Side-chain replacements in a nanobody against an ArsR-type domain

The target is an HTH arsR-type domain-containing protein from Acidobacteriota: MGSTPLDHLTRLHKALAHPVRVRILAMLRGGELCVCQLNAVIGLAPSTISAHLTDLKDAGLLAERKAGRWVHYRLEPEDWAGPALAALWPALGKDPQVTEDAALLGGLTRLPVEAICRPDFDVAALRRACCGVPSPRRRARA

The starting binder is a nanobody, numbered sequentially along its chain: QVQLQESGGGLVQPGGSLRLSCAASGTILELATTGWYRQAPGKERELVASISRDGSTRYAESVEGRFTISRDNVKNTLYLQMNSLKPEDTAMYYCRDPAYGSWGQGTQVTVSS

The two are predicted to dock like this:
């Protein structure tokens, strides 16, 4: 199955062409995270977040580790993927979504993983305690 | 531009100790996850130890109990204290911020009886 530089490059850039996957990469800059921590920030169906993580791993950007019953992911780019990954950060600057994700994650990483990986985990309460009032939707201004 | 400069390697007898240093510029180590990797001749590069933004650490099984990763946020420097060194620890050692993907020159550690 395609292991040529053309295949690597194409797969890598397809994986980077999605806002959820870029958000995942940005969240992992501070350390490894479990699927539940990532999804508490993003809020997708479990199968959808898992598919995004698989796409990033298959693109050569992540490694996984099992810790008990939970899978953790970390940034671990293949040598050929490193330059494309590094280019994201100056291009993103202080993106509002990425900034909000980091703030939420700061609150989540103070909690035990088993507290977050429950169906009844109240992400909305964490958002209120950590991040205040939700941002208003963008409006056009004249 | 992110630059990471490794130092502190050398030749040491089995059972000895070395402390590796990694001076960083262009990035703030306190805000990142960073780690030490090693590559022996003919082998793949492997993660030896890592330290997260929040200060939590993780080690490869082969070095746990013998190696200690630490970070000096004032000097923006990453350290690896290597004790009870064994011949199988012989490798080129690298520090790295995976978000930036690049590798430094490395520093050679040779453990020889």
């Amino acid at each position: 199955m395609g292991s040529t530089p053309l295949d690597h490059l194409t797969r890598l850039h397809k994986a980077l062409a999605h806002p959820v996957r870029v958000r995942i990469l940005a969240m992992l800059r501070g350390g490894e995270l479990c699927v539940c921590q990532l999804n508490a920030v993003i809020g997708l169906a479990p199968s959808t977040i898992s598919a995004h993580l698989t796409d990033l791993k298959d693109a050569g950007l992540l490694a996984e580790r099992k810790a008990g019953r939970w899978v953790h992911y970390r940034l671990e780019p293949e040598d050929w993927a490193g330059p494309a990954l590094a280019a994201l950060w100056p291009a993103l600057g202080k993106d509002p979504q990425v900034t909000e994700d980091a703030a939420l994650l700061g609150g989540l990483t103070r909690l035990p993983v088993e507290a977050i990986c429950r169906p009844d985990f109240d992400v909305a309460a964490l958002r209120r305690a950590c991040c205040g009032v939700p941002s208003p939707r963008r409006r056009a201004r004249a | 531009q992110v630059q990471l400069q490794e130092s502190g390697g050398g030749l040491v007898q089995p059972g000895g100790s070395l402390r590796l240093s990694c001076a960083a510029s262009g990035t703030i180590l306190e805000l990142a996850t960073t780690g030490w990797y090693r590559q022996a001749p003919g082998k793949e590069r492997e993660l030896v130890a890592s330290i997260s933004r929040d200060g939590s650490t993780r080690y490869a099984e082969s070095v746990e109990g013998r190696f200690t990763i630490s970070r000096d946020n004032v000097k923006n420097t990453l350290y690896l204290q290597m004790n009870s060194l064994k011949p199988e620890d012989t490798a080129m050692y690298y520090c790295r911020d995976p978000a930036y993907g690049s590798w430094g020159q490395g520093t050679q550690v040779t453990v020889s009886s």

All structures and outcomes here are computed rather than measured, and each outcome reflects the predicted binding interface.

1. Suppose we can order the I28D+L31R variant. Is it predicted to bind better or worse than the starting design? Result: better, and it becomes the current lead. Both replacements put charged side chains in place of hydrophobic ones in the binder's CDR1. Neither position makes lasting contact with the target before or after, so the contacts do not explain the gain, and we cannot credit either replacement alone.

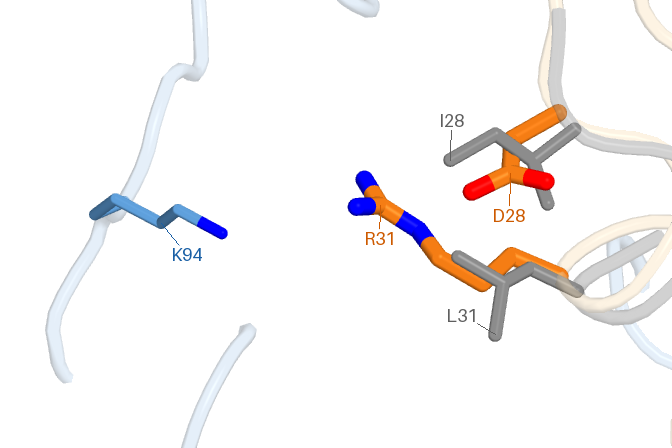
I28D+L31R near the target's Lys94, with old side chains in gray, new ones in orange and target residues in blue. The close-ups each come from a single predicted structure, whose polar contacts are dashed; the text follows the consensus of the predictions, so the two can differ.

2. True or false: P98M+A99W would outperform the current lead in predicted binding. Result: false, it falls far short. In the lead's CDR3, Pro98 rests against the target's Leu75, while Ala99 lies against the target's Trp89 and hydrogen-bonds to it through the backbone. The variant has no reliable modelled placement on the target. Losing proline's rigidity or adding tryptophan's bulk could each be responsible.

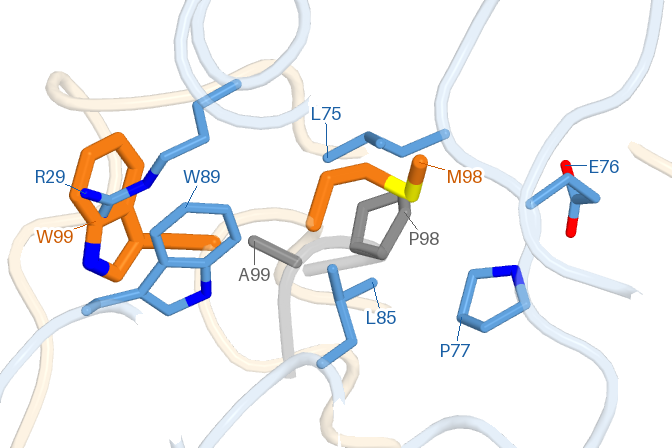
P98M+A99W laid onto the earlier design's pose, with the target's Arg29, Leu75, Leu85 and Trp89.

3. Should A99M be avoided? Result: yes, predicted binding drops sharply. With the binder's Pro98 intact, lengthening residue 99 is enough to leave the docking uncertain. Methionine might seem a good partner for the target's Trp89, but the backbone hydrogen bond requires a close approach, which probably leaves little room for a side chain.

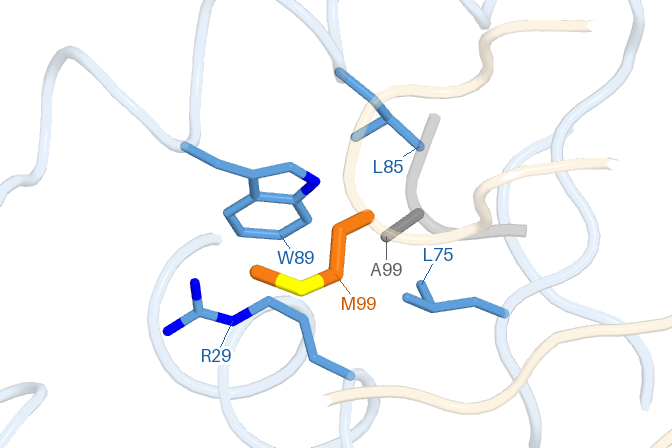
A99M with the target's Arg29, Leu75, Leu85 and Trp89.

4. Would you expect D54S+R58K to loosen the binder's hold? Result: yes, the predicted hold is much looser. In the lead's CDR2, Asp54 only grazes the target's Thr109, whereas Arg58 forms a salt bridge with the target's Glu32 and lies against its Arg65. The variant finds no dependable binding position. Lysine keeps the charge but lacks arginine's broad hydrogen-bonding tip, which may matter, although this trial cannot separate the replacements.

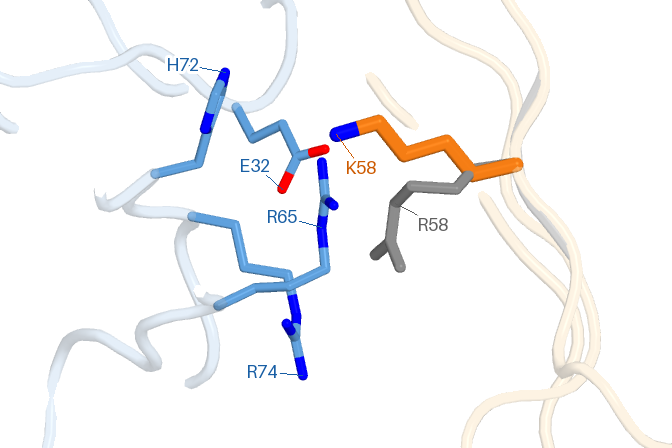
R58K from the variant laid onto the earlier design's pose, with the target's Glu32, Arg65, His72 and Arg74.

5. Does R53N+G101Q bind better or worse in the model than the current lead? Result: far worse. In CDR2, Asn53 preserves Arg53's packing and backbone hydrogen bond with the target's Gly30. In CDR3, Gly101 hardly reaches the target, while Gln101 hydrogen-bonds to its Asp79 and rests on its Gly82. However, the binder's Trp103 loses its own bond to Asp79, and the binder's Tyr37 and Arg96 stop packing on the target's Glu76 and Pro77, respectively. New contacts may be displacing more useful ones, though neither replacement is tested alone.

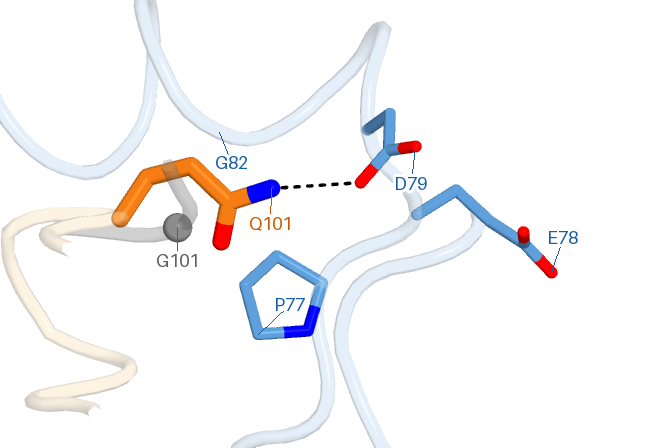
G101Q with the target's Pro77, Glu78, Asp79 and Gly82.

6. True or false: R58Y would beat the current lead in predicted binding. Result: false, it does much worse. The binder's Tyr58 still lies against the target's Arg65 and removes the closeness of like charges there, but it gives up the salt bridge and packing with the target's Glu32. That pairing appears to be worth more than relief from repulsion.

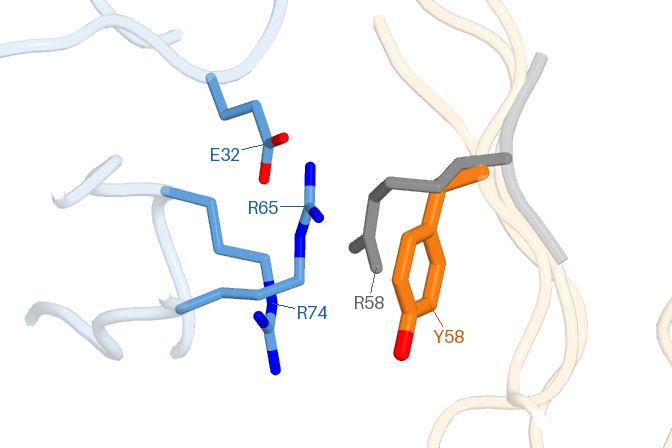
R58Y with the target's Glu32, Arg65 and Arg74.

7. Is A99G a replacement to avoid? Result: no, it boosts predicted binding, and the variant becomes the current lead. The binder's Gly99 keeps the backbone hydrogen bond to the target's Trp89 while giving up alanine's packing against it. Together with the methionine and tryptophan variants, this suggests a tight spot where even a methyl group is a burden. Glycine's greater backbone freedom may also help CDR3 settle.

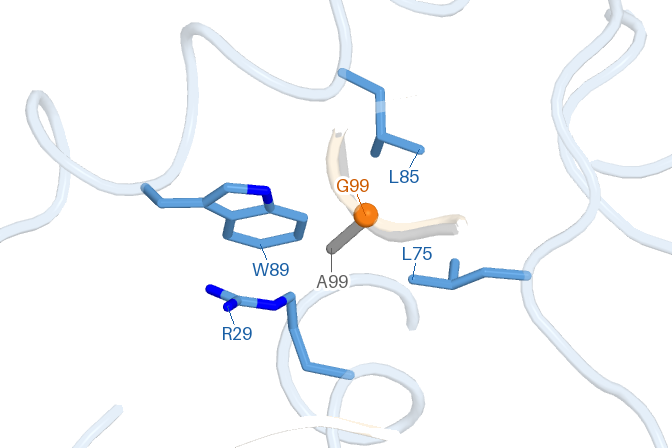
A99G with the target's Arg29, Leu75, Leu85 and Trp89.

8. Would you expect Y100W to weaken the grip on the target? Result: yes, the modelled grip weakens greatly. In CDR3, Tyr100 fits against the target's Arg29, Ala86 and Trp89, all on helices. Trp100 keeps Ala86 and Trp89 but trades Arg29 for Pro90, and the binder's Arg58 ends up near another positive charge, the target's Arg74. The larger ring may shift how the binder sits, so more aromatic surface need not mean a better fit.

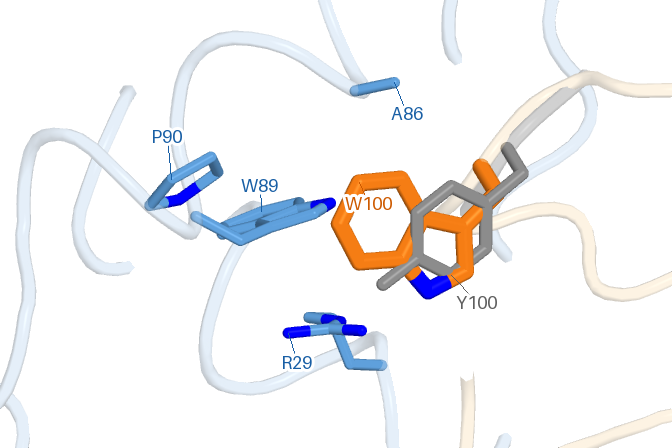
Y100W with the target's Arg29, Ala86, Trp89 and Pro90.

9. If we are weighing an order for D97Y, should we expect better or worse binding? Result: predicted binding is far worse. Asp97 in CDR3 only brushes the target's Arg29 in the lead, yet with tyrosine there the model cannot settle on a complex. So faint a contact does not explain the loss by itself. The aspartate may offer a useful opposite charge or help shape the loop.

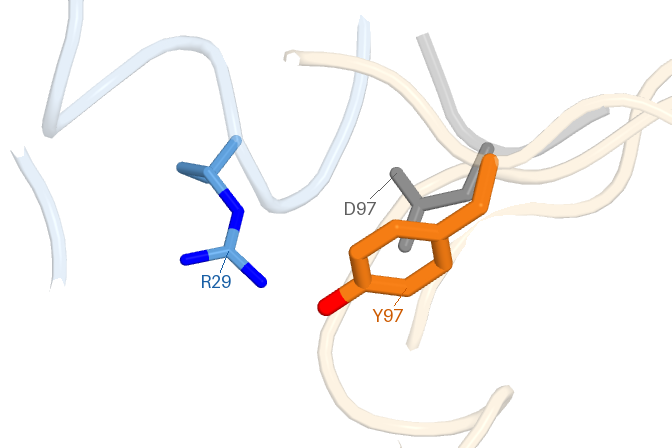
D97Y laid onto the earlier design's pose, with the target's Arg29.

10. True or false: Y100Q is predicted to outperform the current lead. Result: false, it underperforms. The binder's Gln100 loses the ring's packing and merely skims the target's Gly82 and Ala86. The binder's Ala32 and Pro98 gain contact with the target's Arg29, and Pro98 gains a backbone hydrogen bond to its Trp89, but the binder's Tyr37 and Arg96 let go of the target's Glu76. With both a larger ring and a flexible polar chain faring worse, tyrosine seems to have the shape that keeps the wider interface aligned.

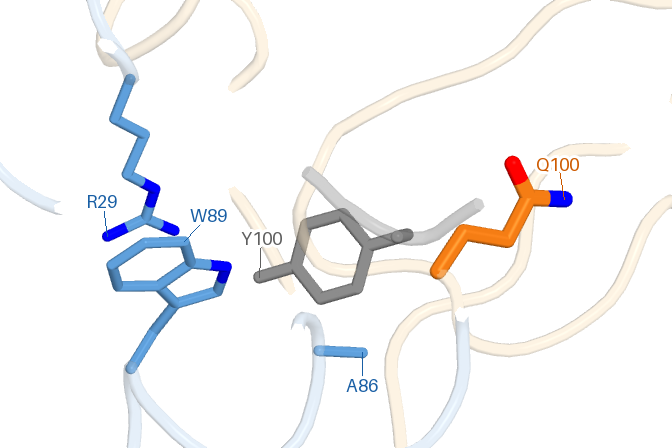
Y100Q with the target's Arg29, Ala86 and Trp89.

11. Should we steer clear of R96P? Result: yes, predicted binding falls steeply. At the base of CDR3, Arg96 forms a salt bridge with the target's Glu76, and both packs against the target's Pro77 and hydrogen-bonds to its backbone. The proline variant yields no trustworthy bound arrangement. Proline has neither the charge nor the reach to engage this target loop, and it may also distort the binder's backbone.

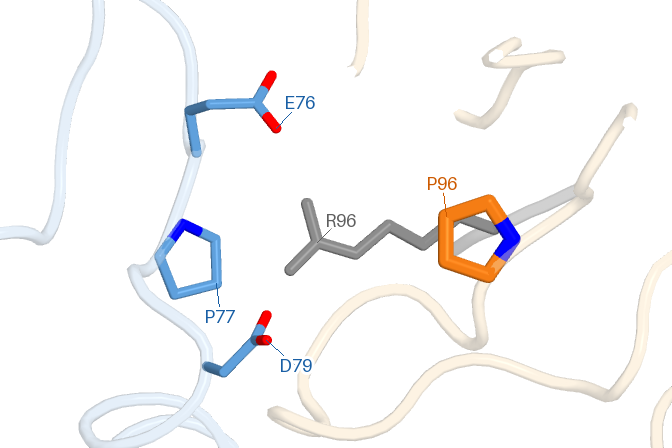
R96P laid onto the earlier design's pose, with the target's Glu76, Pro77 and Asp79.

12. Would you expect A32S+R58K to loosen the hold? Result: yes, it loosens in the model. In CDR1, Ser32 stays on the fringe of the target's Arg29 and Gly30, as alanine does. The binder's Lys58 still touches the target's Glu32 but loses the salt bridge, and it remains near the positive charge of the target's Arg65 without packing against it. Lysine is the likelier cause, though it is not isolated, and positive charge alone seems insufficient here.

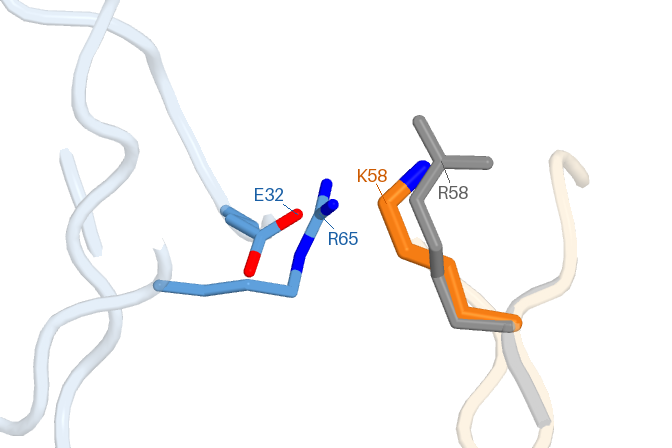
R58K with the target's Glu32 and Arg65.

13. Is T33A predicted to bind better or worse than the current lead? Result: better, and this variant is now the current lead. In CDR1, Ala33 retains threonine's backbone hydrogen bond with the target's Arg29 and its packing on the target's Gly30, shedding only the contact with Gly31. Since the bond runs between main chains, a small unbranched side chain may let them meet more comfortably where the target's helix gives way to a loop.

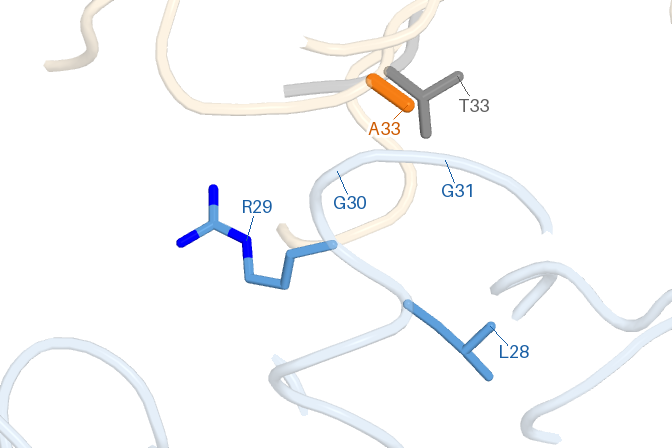
T33A with the target's Leu28, Arg29, Gly30 and Gly31.

14. True or false: G99K would improve on the current lead's predicted binding. Result: false, it is far weaker. The binder's Gly99 supplies a backbone hydrogen bond to the target's Trp89, and with lysine the model loses any clear docking. Long side chains fare badly here whether hydrophobic or charged, which points to limited space as the shared problem.

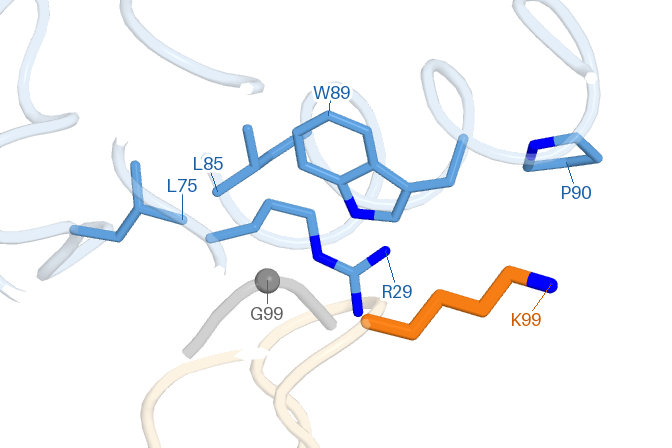
G99K laid onto the earlier design's pose, with the target's Arg29, Leu75, Leu85, Trp89 and Pro90.

15. Should R58A be avoided? Result: yes, the predicted loss is large. The binder's Ala58 scarcely reaches the target's Glu32 and Arg65, so the salt bridge disappears. Farther away, the binder's Arg96 loses its bonds to the target's Glu76 and Pro77, and its Ala33 lifts off the target's Gly30. The binder's Ala32 gains packing on the target's Arg29, but the binder's Arg31 and Arg53 also draw near that like charge. Arg58 therefore seems to help orient the whole nanobody.

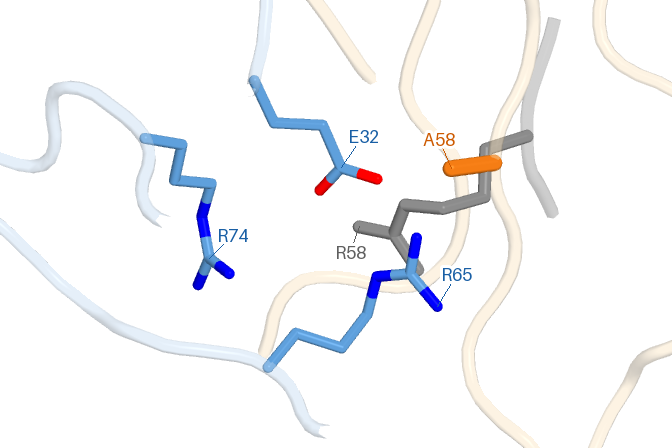
R58A with the target's Glu32, Arg65 and Arg74.

16. Would you expect A32Q+A33I to slacken the binder's grip? Result: yes, the predicted grip is weaker. In CDR1, Gln32 turns a marginal contact into packing and a hydrogen bond with the target's Arg29. Ile33 keeps alanine's contacts and regains the target's Gly31. These additions do not explain the decline. Isoleucine, branched like threonine, may crowd the meeting of the backbones, but glutamine could also contribute.

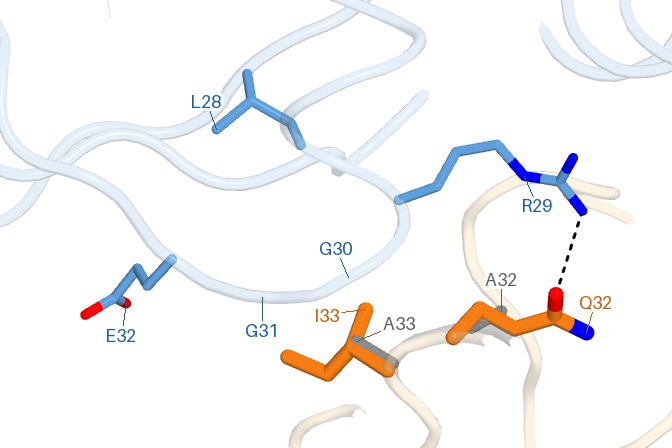
A32Q+A33I with the target's Leu28, Arg29, Gly30, Gly31 and Glu32.

17. Before ordering D97S, should we expect it to bind better or worse? Result: far worse, by prediction. In the current lead, the binder's Asp97 now forms a salt bridge with the target's Arg29, whereas Ser97 keeps no stable contact. Small serine and bulky tyrosine both do poorly, so the missing negative charge is a plausible common cause.

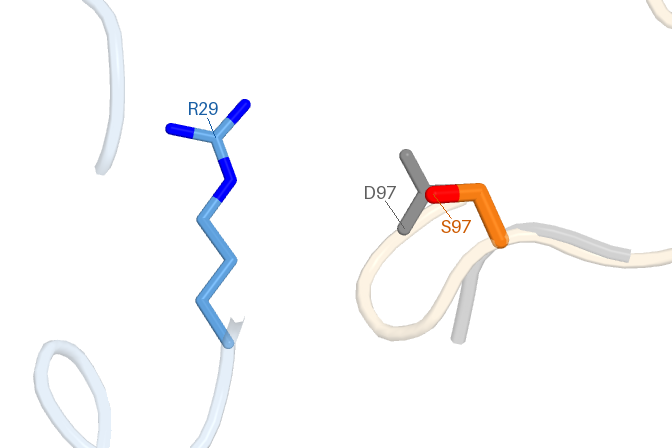
D97S with the target's Arg29.

The best design overall carries I28D+L31R+T33A+A99G. It is predicted to bind far better than the start, and its interface is modelled with confidence.

Its sequence is: QVQLQESGGGLVQPGGSLRLSCAASGTDLERAATGWYRQAPGKERELVASISRDGSTRYAESVEGRFTISRDNVKNTLYLQMNSLKPEDTAMYYCRDPGYGSWGQGTQVTVSS

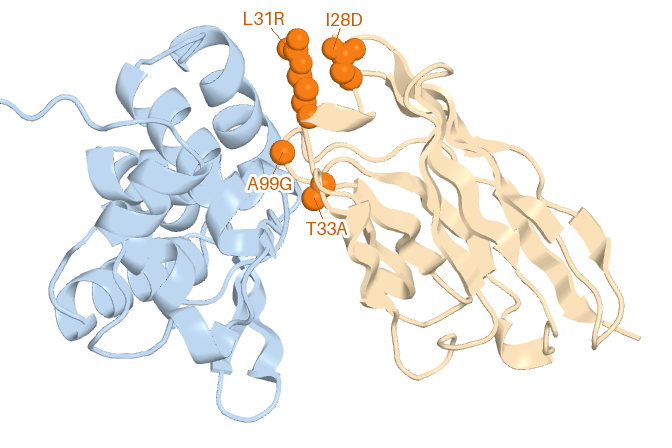
The whole final complex, with the target in pale blue, the binder in pale orange and the side chains that differ from the start as orange spheres.

What does this target want from a binder? The predictions favor well-placed charge pairs: the binder's Arg58 with the target's Glu32, Arg96 with Glu76, and Asp97 with Arg29. They also favor small side chains at close backbone contacts, namely alanine at binder position 33 against the target's Arg29 and Gly30, and glycine at 99 against its Trp89. Position 100 does best with tyrosine, lying on the target's Ala86 and Trp89.

Around these, the binder's Arg53 meets the backbone of the target's Gly30, and Pro98 covers Leu75. The framework contributes too, with Tyr37 hydrogen-bonding to the target's Glu76, Trp103 to its Asp79, and Leu47 resting on its Arg74, though these framework positions are untested. Asp28 and Arg31 in the binder are favored as a pair, for reasons the contacts do not reveal.

The predictions argue against long side chains at binder position 99, branched ones at 33, tryptophan or glutamine at 100, and giving up Arg58, Arg96 or Asp97. On this surface they favor preserving the charge pairs and leaving room for the backbone over simply adding contacts.